# Mutating a minibinder against a DUF4168 protein

The starting design is a 76-residue minibinder that rests mainly through its loops on the helices of its target, a DUF4168 domain-containing protein from Cyanophyceae.

Target: MDSTNKKMLKQLLWNGCLGVVICATGFGGFPAYSQPGEMIAQSSSEMAAKDISQQELEKFAKAIADLRAIDEQTQQRMIEAVQATGMSPEEFMEIGKQEDTQMNLSADKQMQFEEALEAVRDLNEEDRKKKRVAVQEAGLEISRFNEIGRIVENNRDLQKQVVEILSR

Starting design: MTLKEELKEILKDFPKDVREKFVELIFNHKGKSKEEIKKDILELLEKNGNDFQPFTDLDEIREKLYDVAFKVIEEN

The two are predicted to dock like this:
């Protein structure tokens, strides 16, 4: 639990730009939470959907578009930062997937990995700050953006509306 | 800043209904042990805190929630 470098890298791979790209590309594949065996989720989503104005939904869609652009920019910067250490992005990812025991890396590879990891961590923190600003500039408080996202994630009609707005 | 205010600041990015669930859990712990409250916090995070959270370091939030909860238990 205390392997700081491994814990940090797992977060970046699963929740950061290098790992989150899969989640972002799954935009049209919202989770099937609306289909679990739990009762009446449809009914709850329909009432919550009435609380989202058309104006708010447009702000949400704008924020989503801006977040996607930020993700792509940060991903490119992370790739470049890893390459600047002399390590390929593929090698960086492979080393970072390893569990609690480090591989037998040469001292040069360990130094490259730690330098790359620090750069990626800094870019991930910058990325989160940019995303908060983008949501606020779109005209939504962060908590409201997250609330709308939860509702949209469980409502196919709203998902279609967001996709339509994004295609304009 | 009170512990309740500190908790609300930790959870400021969460939807209001989720934030209130954590306030209720932590401040109405009914004599639970530290281990029991940690388990309840983790379960609540898994059920409600993972919803659409593109900006949140959930491990950082979890540890801060543990710290506040332990302080609440120790004051009682």
């Amino acid at each position: 639990m205390d392997s700081t470098n491994k814990k940090m890298l797992k977060q970046l791979l699963w929740n950061g730009c290098l790992g989150v790209v899969i989640c972002a590309t799954g935009f049209g594949g919202f989770p099937a939470y609306s289909q679990p065996g739990e009762m009446i989720a449809q009914s709850s989503s329909e009432m919550a959907a009435k609380d989202i104005s058309q104006q708010e939904l447009e702000k949400f869609a704008k924020a989503i578009a801006d977040l996607r652009a930020i993700d792509e920019q940060t991903q490119q910067r992370m790739i470049e930062a890893v390459q600047a250490t002399g390590m390929s992005p593929e090698e960086f990812m492979e080393i970072g997937k390893q569990e609690d025991t480090q591989m037998n890396l040469s001292a040069d590879k360990q130094m490259q990995f730690e330098e790359a990891l620090e750069a990626v961590r800094d870019l991930n923190e910058e990325d989160r700050k940019k995303k908060r600003v983008a949501v606020q500039e779109a005209g939504l408080e962060i908590s409201r953006f997250n609330e709308i996202g939860r509702i949209v994630e469980n409502n196919r009609d709203l998902q279609k509306q967001v996709v339509e707005i994004l295609s304009r | 800043m009170t512990l309740k205010e500190e908790l609300k600041e930790i959870l400021k990015d969460f939807p209001k209904d989720v934030r209130e669930k954590f306030v209720e859990l932590i401040f109405n712990h009914k004599g639970k042990s530290k281990e029991e409250i940690k388990k309840d916090i983790l379960e609540l995070l898994e059920k409600n805190g993972n919803d659409f959270q593109p900006f949140t370091d959930l491990d950082e939030i979890r540890e801060k929630l543990y710290d506040v909860a332990f302080k609440v238990i120790e004051e009682n």

Binder Phe55 sits among target Leu67, Lys131, Arg132, Val135, Ile142 and Phe145, while binder Phe52 lies against target Phe145, Gly149 and Arg150. The binder's Asp13 and Asp17 form salt bridges with target Arg132 and Arg150, respectively.

All structures and outcomes here are computed predictions, not measurements. Each step mutates the baseline, the best binder so far.

## F55Y

Problem: Phe55 fills a largely nonpolar target patch. What happens to binding with F55Y?

Solution: Predicted binding weakens, so Phe55 stays. No reliable pose emerges, but the added hydroxyl may be costly to bury.

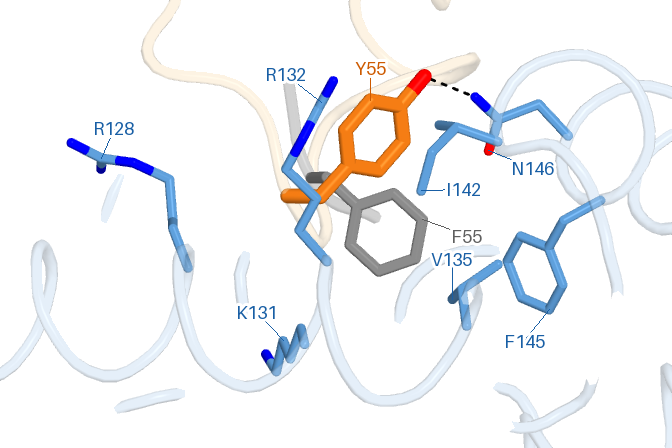
F55Y, with the old side chain gray, the new one orange, and target residues including Val135, Ile142 and Phe145 blue. The close-ups each come from a single predicted structure, whose polar contacts are dashed; the discussion ignores those that don't recur across predictions.

## K12Y and D51E

Problem: Lys12 grazes target Ser143, and Asp51 rests on target Arg150. Is binding weaker or stronger with K12Y and D51E?

Solution: Weaker, in the prediction, and both are dropped. The placement is uncertain, and neither mutation can be singled out.

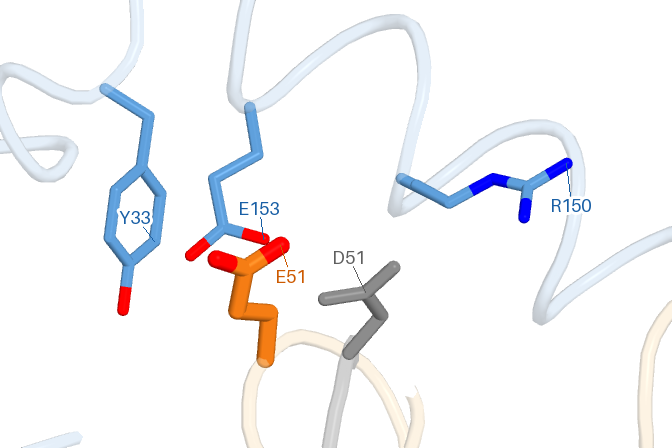
D51E overlaid on the baseline pose, with target Arg150 and Glu153.

## D51L and Q53P

Problem: Asp51 contacts target Arg150, and Gln53 brushes target Asn146. Which way would binding move with D51L and Q53P?

Solution: Sharply downward, as modelled, so the baseline stands. There is no dependable pose; losing an acid beside arginine or stiffening the loop could be responsible.

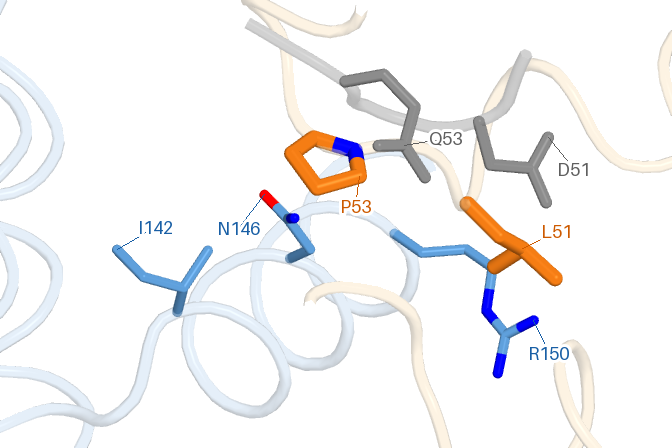
D51L and Q53P overlaid on the baseline pose, with target Asn146 and Arg150.

## D57L and D59P

Problem: Asp57 skims target Arg128, while Asp59, in helix 4, has no steady partner. Would D57L and D59P compromise the hold?

Solution: Yes, the predicted hold is far weaker and the pose unclear. Proline may disturb the helix, or Arg128 may miss the nearby acid. Neither mutation is kept.

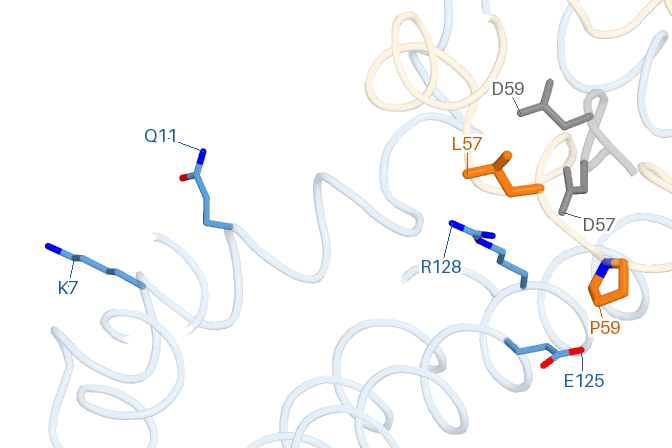
D57L and D59P, with target Lys7 and Arg128.

## D59Q

Problem: Asp59 makes no lasting target contact. Can D59Q be made without losing binding?

Solution: Yes, binding is expected to hold steady. Gln59 also lacks a partner, suggesting that this charge matters little. The baseline keeps Asp59.

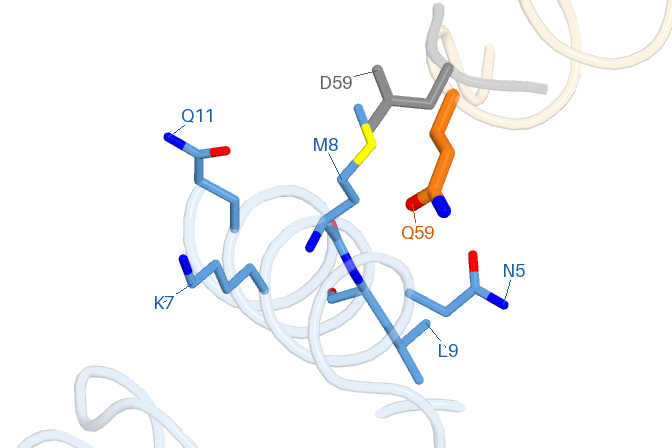
D59Q, with target Lys7, Met8 and Gln11.

## P15D and D59H

Problem: Loop residue Pro15 lies against target Glu147 and Arg150, while Asp59 is free. Do P15D and D59H improve or worsen binding?

Solution: They greatly worsen predicted binding and are discarded. No pose is trustworthy, though Asp15 might repel Glu147; His59 could also contribute.

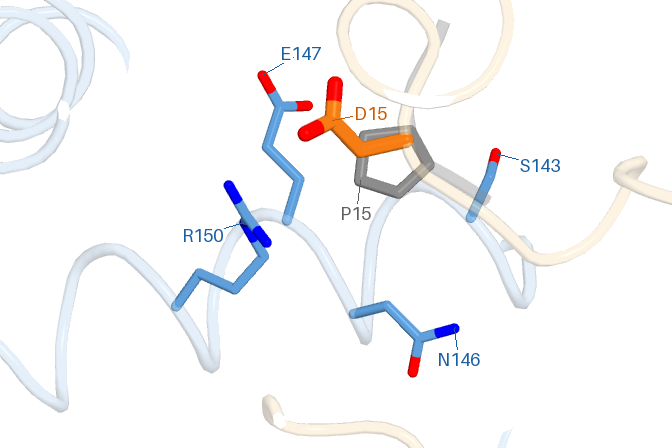
P15D, with target Glu147 and Arg150.

## F55L

Problem: Phe55 occupies the patch around target Ile142, and makes a backbone hydrogen bond with target Arg132. What happens with F55L?

Solution: Predicted binding improves greatly, making this the baseline. Leu55 keeps the hydrogen bond and every packing partner except target Leu67. The pose shifts, and binder Phe52 leaves target Gly149. A smaller, still nonpolar side chain may seat more comfortably.

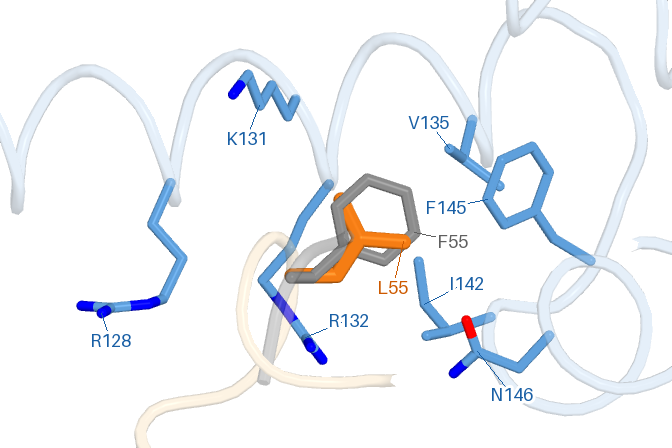
F55L, with target Arg132, Val135, Ile142 and Phe145.

## Q53Y and D57Y

Problem: Gln53 now grazes target Gln11, Trp14 and Arg128, and Asp57 leans on that arginine. Is binding weaker or stronger with Q53Y and D57Y?

Solution: Much weaker, as computed, and neither is kept. The pose is unresolved, but two bulky rings might crowd the loop.

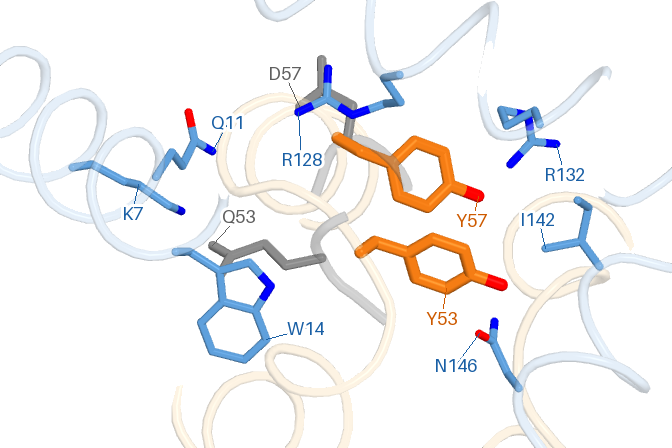
Q53Y and D57Y overlaid on the baseline pose, with target Trp14 and Arg128.

## L55Q

Problem: Leu55 nestles against target Val135, Ile142 and Phe145. If the baseline acquires L55Q, where does binding go?

Solution: Steeply down in the prediction, without a convincing pose. Glutamine is close to leucine in size, so polarity is the likely fault. Leu55 stays.

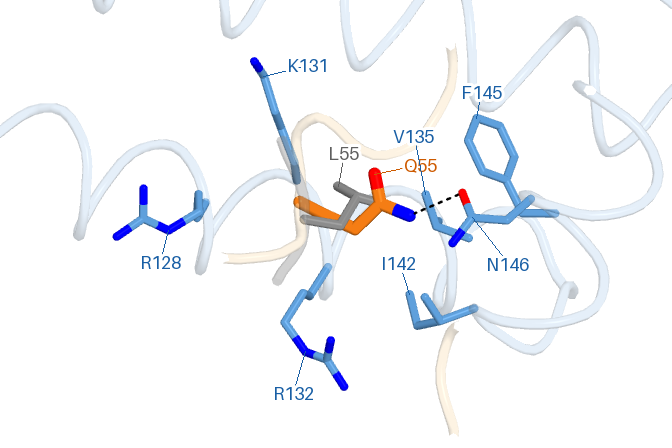
L55Q, with target Val135, Ile142 and Phe145.

## D17S and D59V

Problem: Asp17, in helix 2, pairs with target Arg150, and Asp59 now brushes target Lys7. Would D17S and D59V loosen the hold?

Solution: Yes, the modelled hold loosens greatly, and both are dropped. Neither new residue has a steady contact, the pose shifts, and binder Pro15 loses Arg150. The missing salt bridge is a plausible cause, though not isolated here.

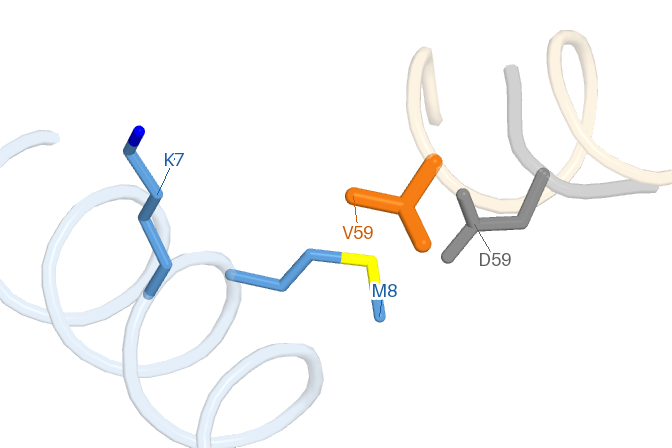
D59V, with target Lys7 and Met8.

## D17S and D51V

Problem: Asp17 bridges to target Arg150, while Asp51 sits near the like-charged target Glu153. Can D17S and D51V be made safely?

Solution: No, predicted binding falls sharply, with no settled pose. Any relief of repulsion at position 51 may be outweighed by losing the bridge. The baseline stands.

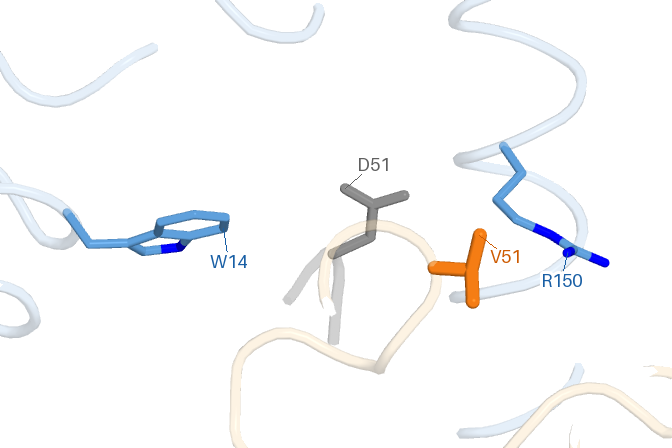
D51V overlaid on the baseline pose, with target Trp14 and Arg150.

## F14L and F52L

Problem: In the loops, Phe14 skims target Ser143 and Phe52 rests on target Asn146. Do F14L and F52L help or hurt?

Solution: They hurt predicted binding badly and are discarded. The placement is uncertain, and these modest contacts do not explain the loss.

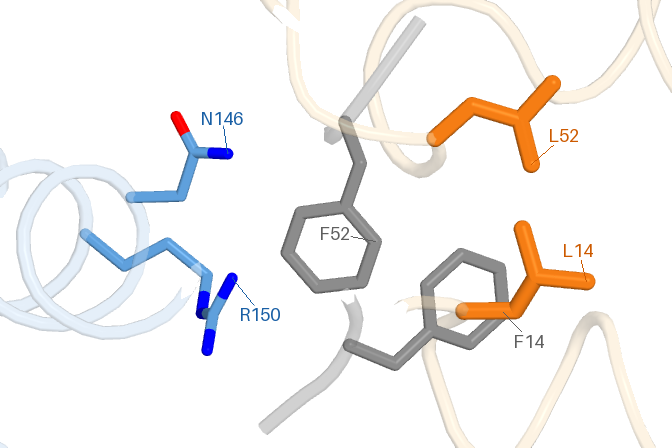
F14L and F52L, with target Asn146 and Arg150.

## P15E and L55Y

Problem: Pro15 meets target Glu147 and Arg150, and Leu55 fills the nonpolar patch. What happens with P15E and L55Y?

Solution: Computed binding gets far weaker, with no reliable pose, so neither is kept. Tyrosine has already fared poorly at position 55, and Glu15 may additionally repel Glu147.

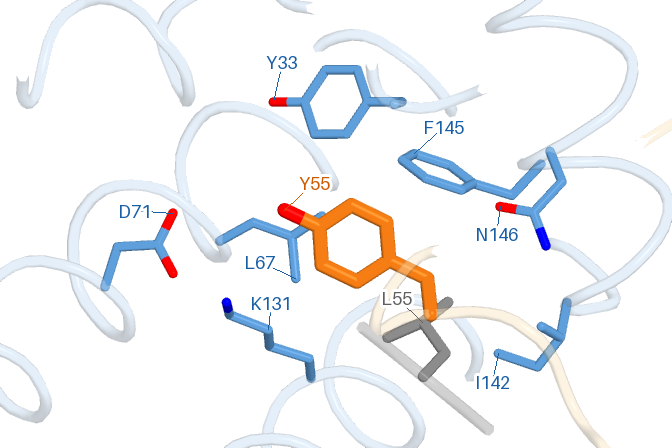
L55Y, with target Leu67, Ile142 and Phe145.

## F52M and T56V

Problem: Phe52 contacts target Asn146, and loop residue Thr56 grazes target Arg128 and Arg132. Is binding weaker or stronger with F52M and T56V?

Solution: Neither; the prediction is about the same, and the baseline stands. Met52 retains Asn146, Val56 brushes Arg128 and Asn146, and binder Pro15 loses target Arg150. A ring seems dispensable at position 52.

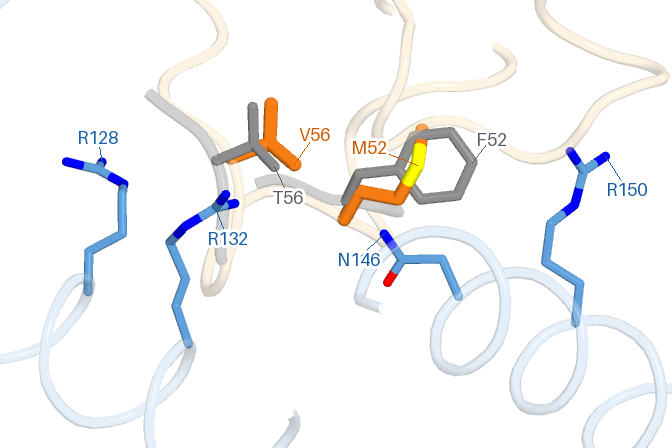
F52M and T56V, with target Arg128 and Asn146.

## F52Y

Problem: Phe52 lies against target Asn146. Which way would F52Y move binding?

Solution: Probably nowhere; predicted binding stays flat, and Phe52 remains. Tyr52 keeps that contact, although binder Leu55 loses target Val135. This more polar spot appears to tolerate a hydroxyl.

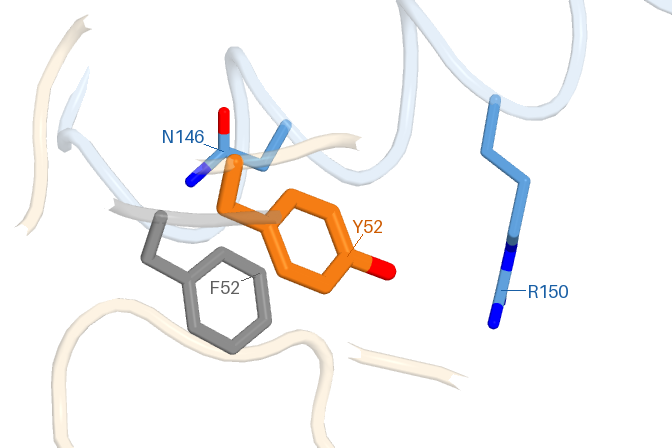
F52Y, with target Asn146 and Arg150.

## Q53A and T56I

Problem: Gln53 lightly touches target Gln11, Trp14 and Arg128, and Thr56 skims target Arg128 and Arg132. Would Q53A and T56I compromise the hold?

Solution: Unlikely; the predicted hold tightens, and both join the baseline. Each new residue grazes Arg128, and Ile56 also brushes target Asn146. The pose shifts, binder Asp57 gains a salt bridge to Arg128, and binder Phe52 regains target Arg150. The pair may work indirectly, by reseating the loop.

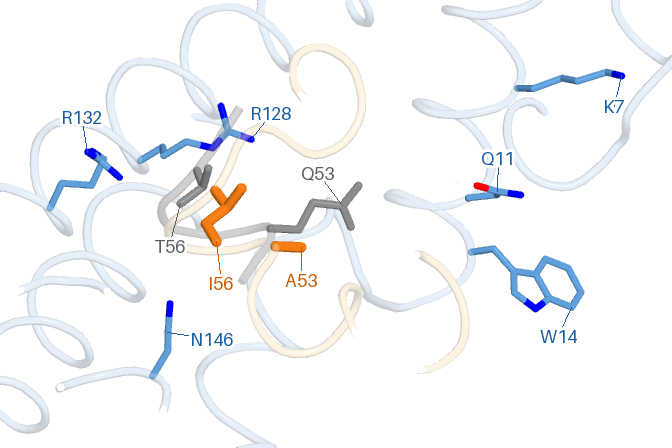
Q53A and T56I, with target Arg128, Arg132 and Asn146.

## D17K

Problem: Asp17 forms a salt bridge with target Arg150. Can D17K be made without losing binding?

Solution: No, binding is expected to drop greatly, so Asp17 stays. No clear pose emerges, but reversing the charge probably turns attraction into repulsion.

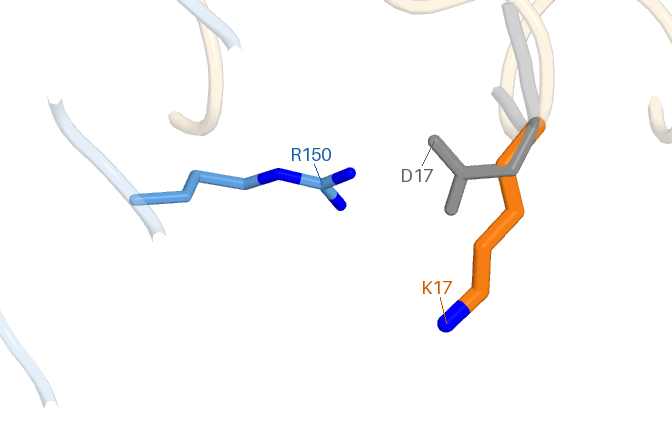
D17K overlaid on the baseline pose, with target Arg150.

## N48D and P54Q

Problem: Asn48, in helix 3, has no steady partner, and loop residue Pro54 just reaches target Arg128 and Lys131. Do N48D and P54Q improve or worsen binding?

Solution: They improve predicted binding, and both are kept. Gln54 lies against Lys131 and hydrogen-bonds to it, while Asp48 makes no lasting contact. The new bond may explain the gain, but neither mutation is tested alone.

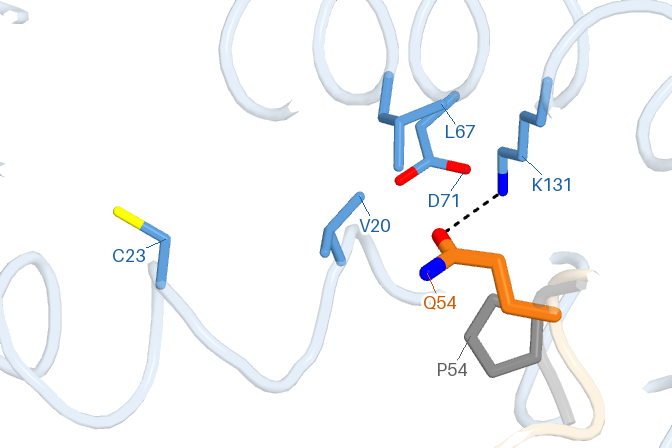
P54Q, with target Leu67, Asp71 and Lys131.

## What this target wants

The best design carries N48D, Q53A, P54Q, F55L and T56I. It has a confidently modelled interface and is predicted to bind far better than the start.

Final design: MTLKEELKEILKDFPKDVREKFVELIFNHKGKSKEEIKKDILELLEKDGNDFAQLIDLDEIREKLYDVAFKVIEEN

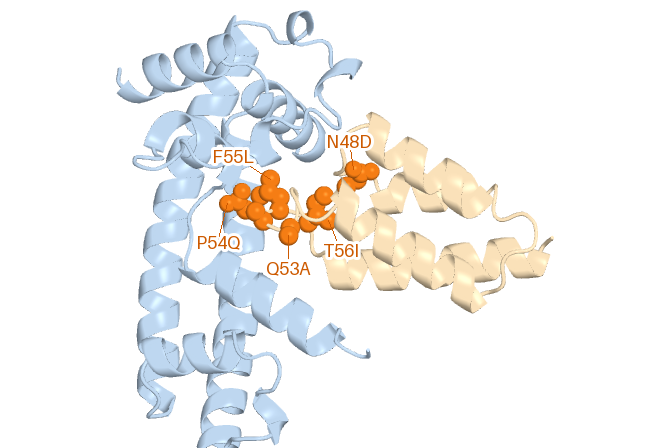
The final complex, with the target pale blue, the binder pale orange and mutated side chains as orange spheres.

The predictions favor leucine at binder position 55, set against target Lys131, Arg132, Val135, Ile142 and Phe145. Around it, binder acids meet target arginines: Asp13 with Arg132, Asp17 with Arg150, and Asp57 with Arg128. Of these acids, only Asp17 is tested alone.

They also favor keeping binder Pro15 against target Asn146, Glu147 and Arg150, and accept phenylalanine, tyrosine or methionine at position 52. Binder Ala53 with Ile56, and Asp48 with the hydrogen-bonding Gln54, are favored as pairs.

The clearest things to avoid are tyrosine or glutamine at position 55 and lysine at 17. Paired mutations also caution against serine at 17, acids at 15, replacing Asp51 or Asp57, and proline at 53 or 59.